The starting design is a 94-residue helical minibinder that lays its first and third helices across the strands and adjoining loops of its target, the ATP synthase epsilon chain from Mycoplasmatota.

Target sequence: MKISVVTPHGELYNEDIDYVVVSSKMNGEFAILKDHIPIISSIDVGYVKMVRDEKELFTVVINGVVEHSNNIVNVIAQEAHVGLSKTSALDHLNTVREERLAENKRRNVDFAKAERELKKNIKDAKAGKM

Starting design: NSAHAAKIREPKPLAVSIFLDALEDPTLRVEGVDEDDAVAELTEEWMGEIEAALAEDGLELDEEQAEIARETVRRDARILVRYKKQEQRAARQQ

A model of the two together, with the target as the first chain:
């Protein structure tokens, strides 16, 4: 089975795996093994445990989707981090969540500022065409 | 000259951004639309957006790059369509 983990900043992981365990507050925990039926699950805040040769990796996910079909798992997320331990991934979840909330506040302020500048530029363009 | 030191922006990250924006778009309706038809329509729309974004940076995909990008976009569009249909079914059960 293969997994691909991608964000708007690039591909974080693309490897062969034996199975995954998806865990999120929204949907609980479930496993995807070889030949699992097609499934699509959203992740607000959670992780994907990736297992290969009894070794574990974790992808922490904020605001994404996990999809499986035909033994290919696709993780598409706004924010993600690949780490080596479950404890590290859990601690990182809280940090990434707080940074996401702070980022969203900044973006909302930046959008409002951009909207005001756009309205001003339209008004100035009408007056400046004189 | 062939000052190709600057990296071409990759279509895959652009497709992810477009997918995530569409995921949050409440006006995107796929209810009652055939899956393959919706996927085909979104694929063409999203390829157009990718090509436009690259063109703003003075970049174009060659034929091979465009085909690879189209396959990625088609896959992502199908994921979106299936997710939206699943979401709408869940909403009706409430």
């Amino acid at each position: 089975m293969k997994i691909s983990v991608v964000t708007p900043h690039g591909e974080l992981y693309n490897e062969d795996i034996d199975y995954v365990v998806v865990s999120s507050k929204m949907n609980g925990e479930f496993a995807i093994l070889k030949d699992h039926i097609p499934i699509i699950s959203s992740i607000d805040v959670g992780y994907v445990k990736m297992v290969r040769d009894e070794k574990e990796l974790f992808t922490v996910v904020i605001n994404g989707v996990v999809e499986h079909s035909n033994n290919i798992v696709n993780v598409i997320a706004q924010e993600a981090h690949v780490g080596l331990s479950k404890t590290s991934a859990l601690d990182h979840l809280n940090t990434v969540r707080e940074e996401r909330l702070a980022e969203n506040k900044r973006r909302n302020v930046d959008f409002a500022k951009a909207e005001r500048e756009l309205k001003k530029n339209i008004k100035d363009a009408k007056a400046g065409k004189m | 000259n062939s000052a190709h030191a600057a990296k071409i922006r990759e279509p895959k990250p652009l497709a992810v951004s477009i997918f995530l924006d569409a995921l949050e778009d409440p006006t995107l309706r796929v209810e009652g639309v055939d899956e393959d038809d919706a996927v085909a329509e979104l694929t063409e729309e999203w390829m157009g957006e990718i090509e436009a974004a690259l063109a703003e940076d003075g970049l174009e995909l060659d034929e091979e790059q465009a085909e690879i990008a189209r396959e990625t976009v088609r896959r992502d569009a199908r994921i979106l369509v299936r997710y939206k249909k699943q979401e709408q079914r869940a909403a009706r059960q409430q």

Every structure and outcome here reflects a computational prediction of the interface, not a laboratory measurement.

On binder helix 1, V16 nestles among target V6, T7, P8 and I76, while F19 covers target V65 and I76. Binder L20 lies against target P8, A77 and Q78, binder L23 touches target V65, and binder K12 forms a salt bridge with target E11. On helix 3, I79 meets target E67, R82 and Y83 lean on target I40, and Q86 hydrogen-bonds to the backbone of that same isoleucine. Each trial makes one or more replacements in the binder and is judged against the baseline, the best design up to that point.

Trial 1 makes the replacement L20F on helix 1. In a word, the prediction is better. The phenylalanine keeps the leucine's contacts with target A77 and Q78, gives up P8, and reaches N63 and I76. Nearby, binder P13 settles against target P8 and G10, while binder L23 leaves target V65. A broad aromatic ring probably covers this stretch of strand surface more fully than leucine can. L20F joins the baseline.

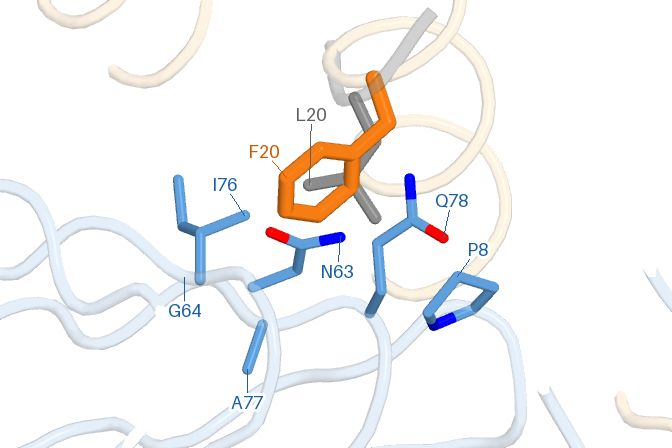
L20F, with the old side chain in gray, the new one in orange, and target P8, N63, G64, I76, A77 and Q78 in blue. Dashes in these pictures mark polar contacts in a single prediction; only those that persist from model to model count as bonds in the text.

Trial 2 tests V16Q, also on helix 1. It amounts to a large predicted setback. Valine sits among target V6, T7, P8 and I76, but with glutamine the binder cannot be placed reliably, so there are no new contacts to compare. A likely reason is that this largely nonpolar site suits a compact hydrocarbon, whereas a longer amide needs both room and hydrogen-bond partners. The baseline keeps V16.

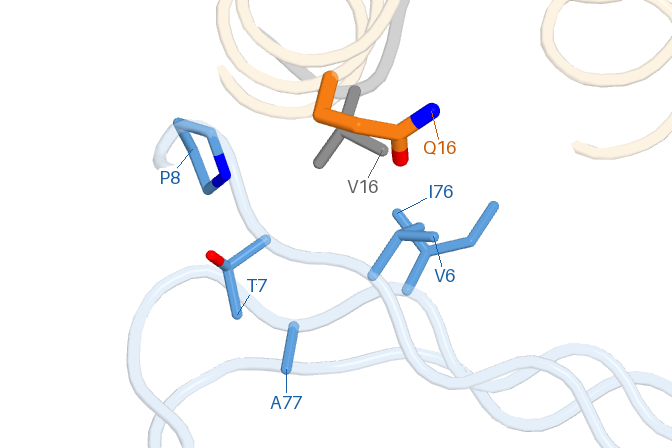
V16Q beside target V6, T7, P8, I76 and A77.

Trial 3 introduces P13Q on helix 1. Relative to the baseline, predicted affinity decreases. Glutamine retains the proline's contacts with target P8 and G10, and it also touches target H9 and hydrogen-bonds to its backbone. Binder R82 gains a salt bridge with target E67. These gains do not explain the result, although proline's rigidity may help shape the start of the helix in a way that a flexible side chain cannot. P13 stays.

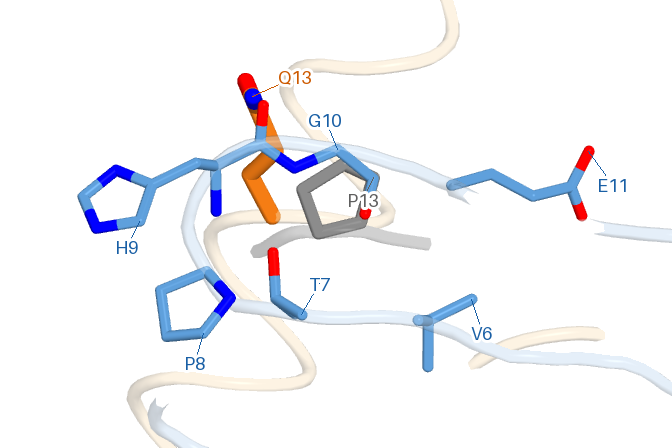
P13Q with the target segment from V6 to E11.

Trial 4 moves to helix 3 with Y83E. Put in one word, the predicted result is worse. The tyrosine rests on target I40 and S42, which the glutamate only grazes. Binder Q86 loses its hydrogen bond to the target I40 backbone, binder D76 replaces R75 as the hydrogen-bond partner of target N74, and binder K12 and P13 gain contact with target V6. Exchanging a ring for a carboxylate probably leaves the hydrophobic I40 poorly covered. The replacement is dropped.

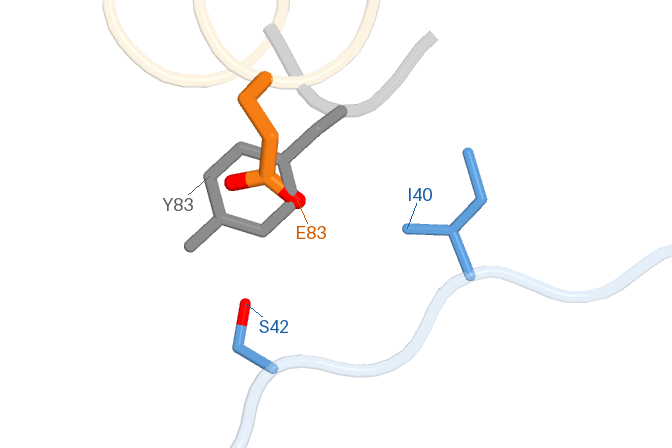
Y83E next to target I40 and S42.

Trial 5 combines P13V and F20M. The computed verdict on the pair is a setback. Valine touches target P8 and G10 as proline does, while methionine keeps target N63, A77 and Q78 but loses I76. The binder shifts on the target, and its L23 returns to target V65. Losing either the aromatic ring or the proline's stiffness could matter, and this trial cannot separate the two. Neither replacement is kept.

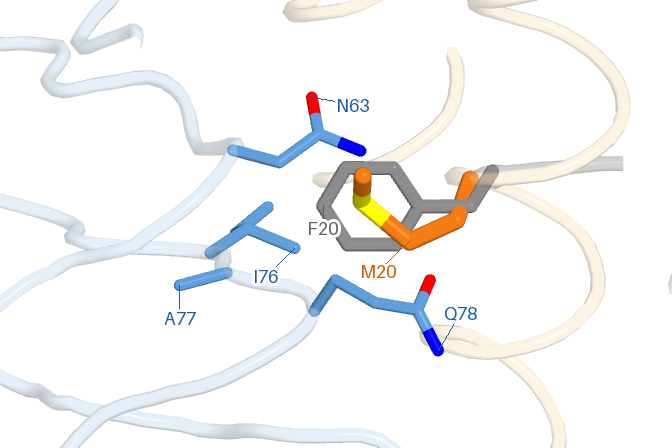
F20M near target N63, I76, A77 and Q78, with the old binder superimposed on the new pose.

Trial 6 pairs S17A with F20L on helix 1. Modelled affinity falls below that of the baseline. Binder position 17 only brushes target P8, whether serine or alanine. Leucine resumes its original contacts with target P8, A77 and Q78, giving up N63 and I76. Binder L23 regains target V65, but P13 loses target G10 and R75 loses target N74. Since F20L undoes trial 1, it is the likelier cause, though S17A is not tested alone. The baseline is unchanged.

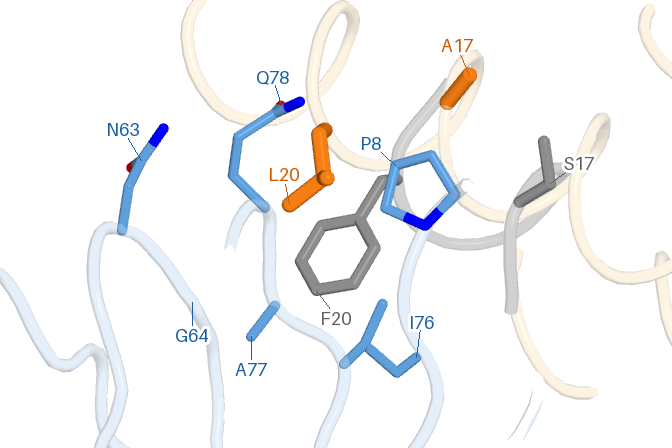
F20L and S17A with target P8, N63, G64, I76, A77 and Q78.

Trial 7 makes P13L on helix 1 and I79P on helix 3. In brief, the prediction is far worse. In the baseline, P13 meets target P8 and G10 and I79 meets target E67; after the replacements, no dependable arrangement of the complex emerges. Proline lacks the backbone amide hydrogen needed within a helix, so I79P may distort helix 3, but P13L may contribute as well. Both are discarded.

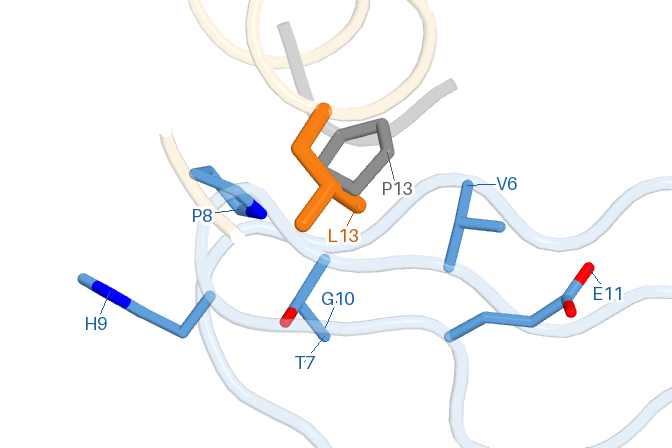
P13L alongside target V6, T7, P8, H9, G10 and E11.

Trial 8 tests P13W alone. Against the baseline, expected affinity drops sharply. Tryptophan keeps target G10, leaves P8 and spreads onto V6 and E11. Binder K12 loses its salt bridge with target E11, and binder R75 parts from target N74. Helix 3 gains contacts with target I40, E67 and I76, without making up the difference. The bulky indole plausibly intrudes where the lysine pairs with its partner, a space the small proline leaves open. The baseline retains P13.

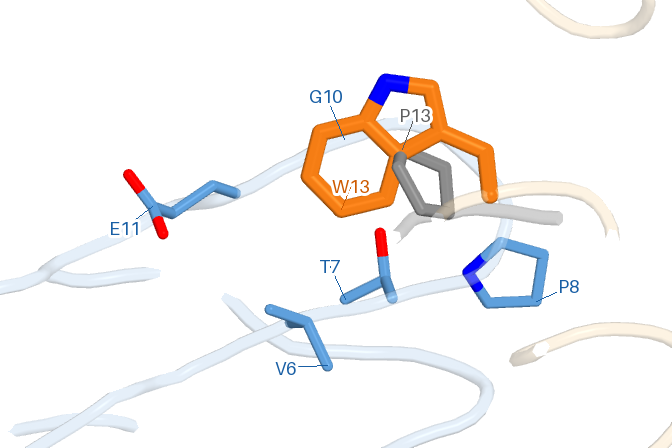
P13W among target V6, T7, P8, G10 and E11.

Trial 9 exchanges one positive side chain for another with K12R. In summary, it is a large predicted setback. Arginine lies against target V6 and does not reproduce the lysine's salt bridge with target E11. The binder shifts, gaining contacts with target G64, E67 and I76, while its P13 leaves target G10 and its R75 leaves target N74. Charge alone seems insufficient here: arginine's longer reach and flat guanidinium group may not fit the geometry of the ion pair. K12 stays.

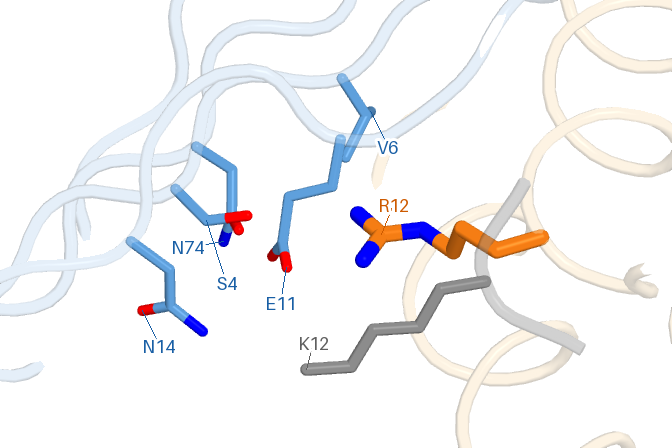
K12R with target S4, V6, E11, N14 and N74.

Trial 10 makes E24S on helix 1. The word for this prediction is neutral. Glutamate hydrogen-bonds to target Q78, whereas the shorter serine makes no lasting contact. The bond appears to be worth little, perhaps because water can satisfy both polar groups about as well as they satisfy each other. With no clear gain, the baseline keeps E24.

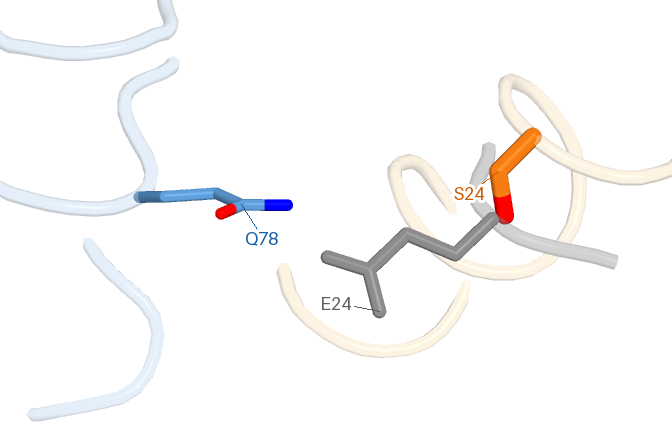
E24S and target Q78.

Trial 11 combines I8V, in the loop before helix 1, with D76Y on helix 3. Taken together, they are a predicted improvement. The isoleucine only skims target H9 and G10, but the valine rests against H9. Binder Y76 contacts target I76, as the aspartate does, and an aromatic ring is plausibly a better neighbor for that hydrocarbon than a negative charge is. Binder K12 gains target V6, while P13 loses target P8 and R75 loses target N74. Neither replacement can be credited separately, and both join L20F in the baseline.

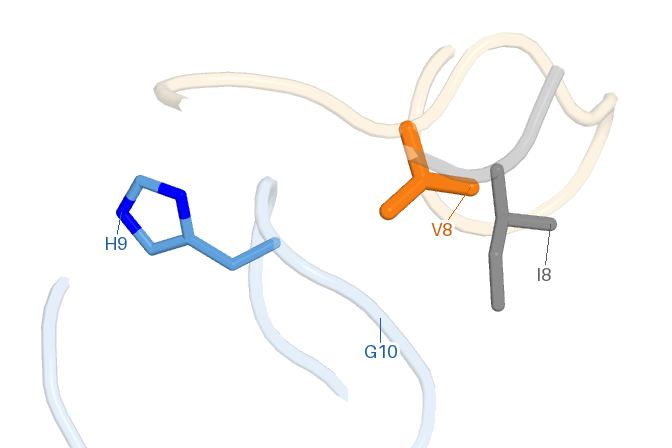
I8V beside target H9 and G10.

Trial 12 pairs A5R, in the binder's opening loop, with F19M on helix 1. Predicted affinity falls far below that of the new baseline. Position 5 has no persistent target contact before or after. Phenylalanine 19 spans target V65 and I76, while methionine holds only I76. Binder I79 also loses target N74, although P13 and S17 gain target P8 and R75 forms a salt bridge with target E67. Uncovering the nonpolar V65 is the likeliest explanation, but an effect of A5R cannot be excluded. Neither is carried forward.

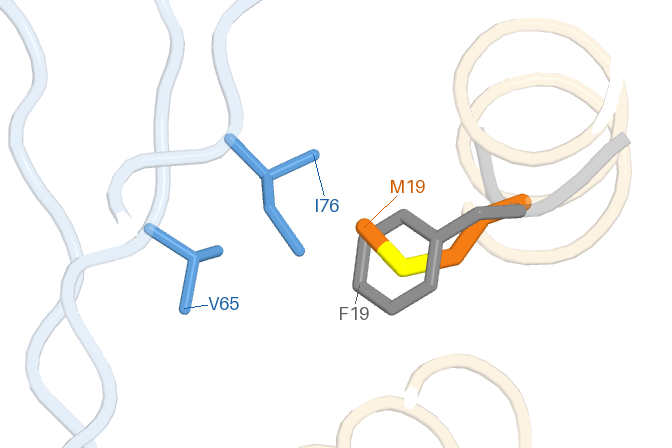
F19M with target V65 and I76.

Trial 13 tests A5L. In short, the predicted outcome is about the same. Like alanine, leucine finds no steady partner on the target, so its extra hydrophobic surface probably goes unused. Binder P13 picks up target P8 and binder Y76 picks up target V6, with no evident benefit. The baseline keeps A5.

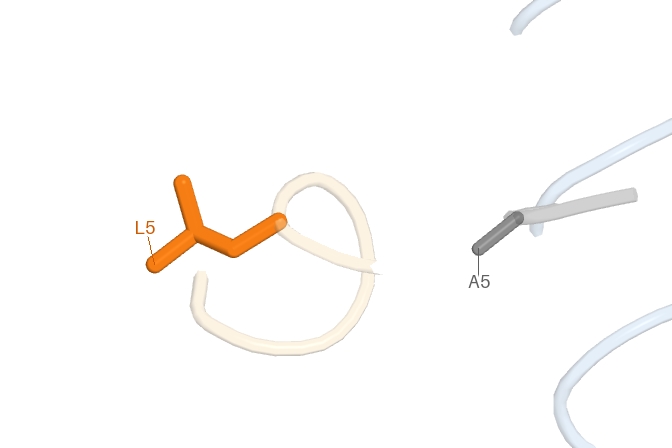
A5L, with the old binder superimposed on the new pose and no target residue near enough to draw.

Trial 14 makes E44D on helix 2. The computed verdict is a neutral change. Neither acid holds a contact with the target, and shortening such a side chain while preserving its charge would be expected to matter little. Binder V8 loses its contact with target H9 at no apparent cost. E44 stays.

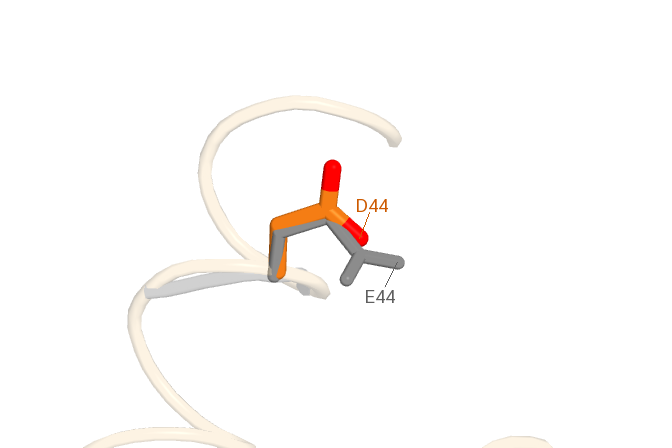
E44D, with the old binder overlaid on the new pose and no target residue close enough to show.

Trial 15 combines F20I and I79V. Compared with the baseline, modelled affinity decreases. In this baseline, F20 touches target I76, A77 and Q78, and isoleucine keeps only the latter two. Binder I79 touches target E67, N74 and I76, and valine keeps only E67. Binder V8 leaves target H9, while S17, L23 and E24 gain contacts with target P8, V65 and N63, respectively. Both smaller side chains withdraw from target I76, which suggests a cost in hydrophobic coverage, though their shares are unknown. Both replacements are dropped.

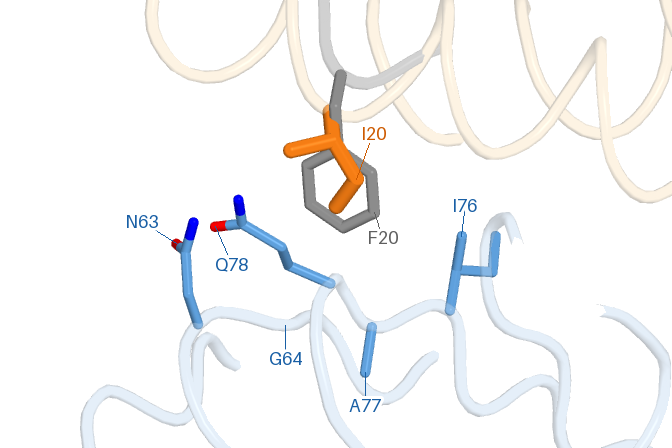
F20I near target N63, G64, I76, A77 and Q78.

Trial 16 makes K12Y and F20T. Summed up, the prediction is far worse. Tyrosine keeps neither the lysine's salt bridge with target E11 nor its contact with V6, and threonine touches target A77 and Q78 without reaching I76. The binder shifts: its S17 meets target P8 and its L23 meets target G64 and V65, while its V8, P13 and I79 lose target H9, G10 and N74, respectively. Earlier trials suggest that both the ion pair and the ring matter, but their effects are not separated here. The baseline stands.

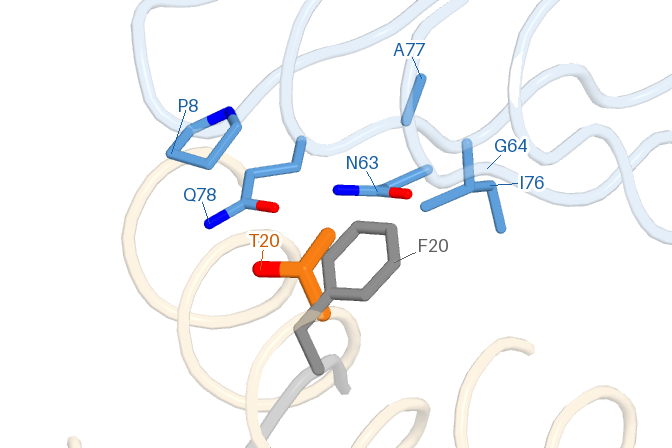
F20T with target P8, N63, G64, I76, A77 and Q78.

The best design overall is that of trial 11, which carries I8V, L20F and D76Y. It is predicted to be far better than the starting design, and its interface is modelled with confidence.

Final design: NSAHAAKVREPKPLAVSIFFDALEDPTLRVEGVDEDDAVAELTEEWMGEIEAALAEDGLELDEEQAEIARETVRRYARILVRYKKQEQRAARQQ

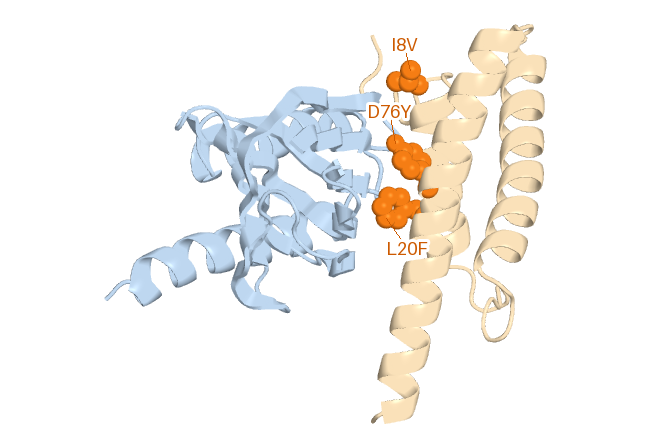
The whole final complex, with the target in pale blue, the binder in pale orange, and the side chains changed by I8V, L20F and D76Y as orange spheres.

The predictions favor a binder that surrounds target I76 with hydrophobic side chains from both helices. On helix 1, this means a compact valine at 16, which also meets target V6, T7 and P8, and phenylalanines at 19 and 20, which extend the cover to target V65, A77 and Q78. On helix 3, the favored design has tyrosine at 76 and isoleucine at 79. The evidence is most direct for binder positions 16 and 20, because 19, 76 and 79 change only in paired trials, as does 8, where valine rests on target H9.

Around this center, the predictions favor lysine at binder position 12 to pair with target E11, proline at 13 against target G10, and tyrosine at 83 over target I40 and S42, accompanied by the hydrogen bond from binder Q86 to the I40 backbone. They disfavor glutamine at 16, glutamate at 83, glutamine or tryptophan at 13, and even the conservative arginine at 12. Designs that give up a ring at 19 or 20, or place proline at 79, also fare worse, while the replacements tried alone at 5, 24 and 44 make little difference. Extra polar contacts are a poor guide on this surface: a salt bridge to target E67 appears in several designs that are nonetheless predicted to bind less well.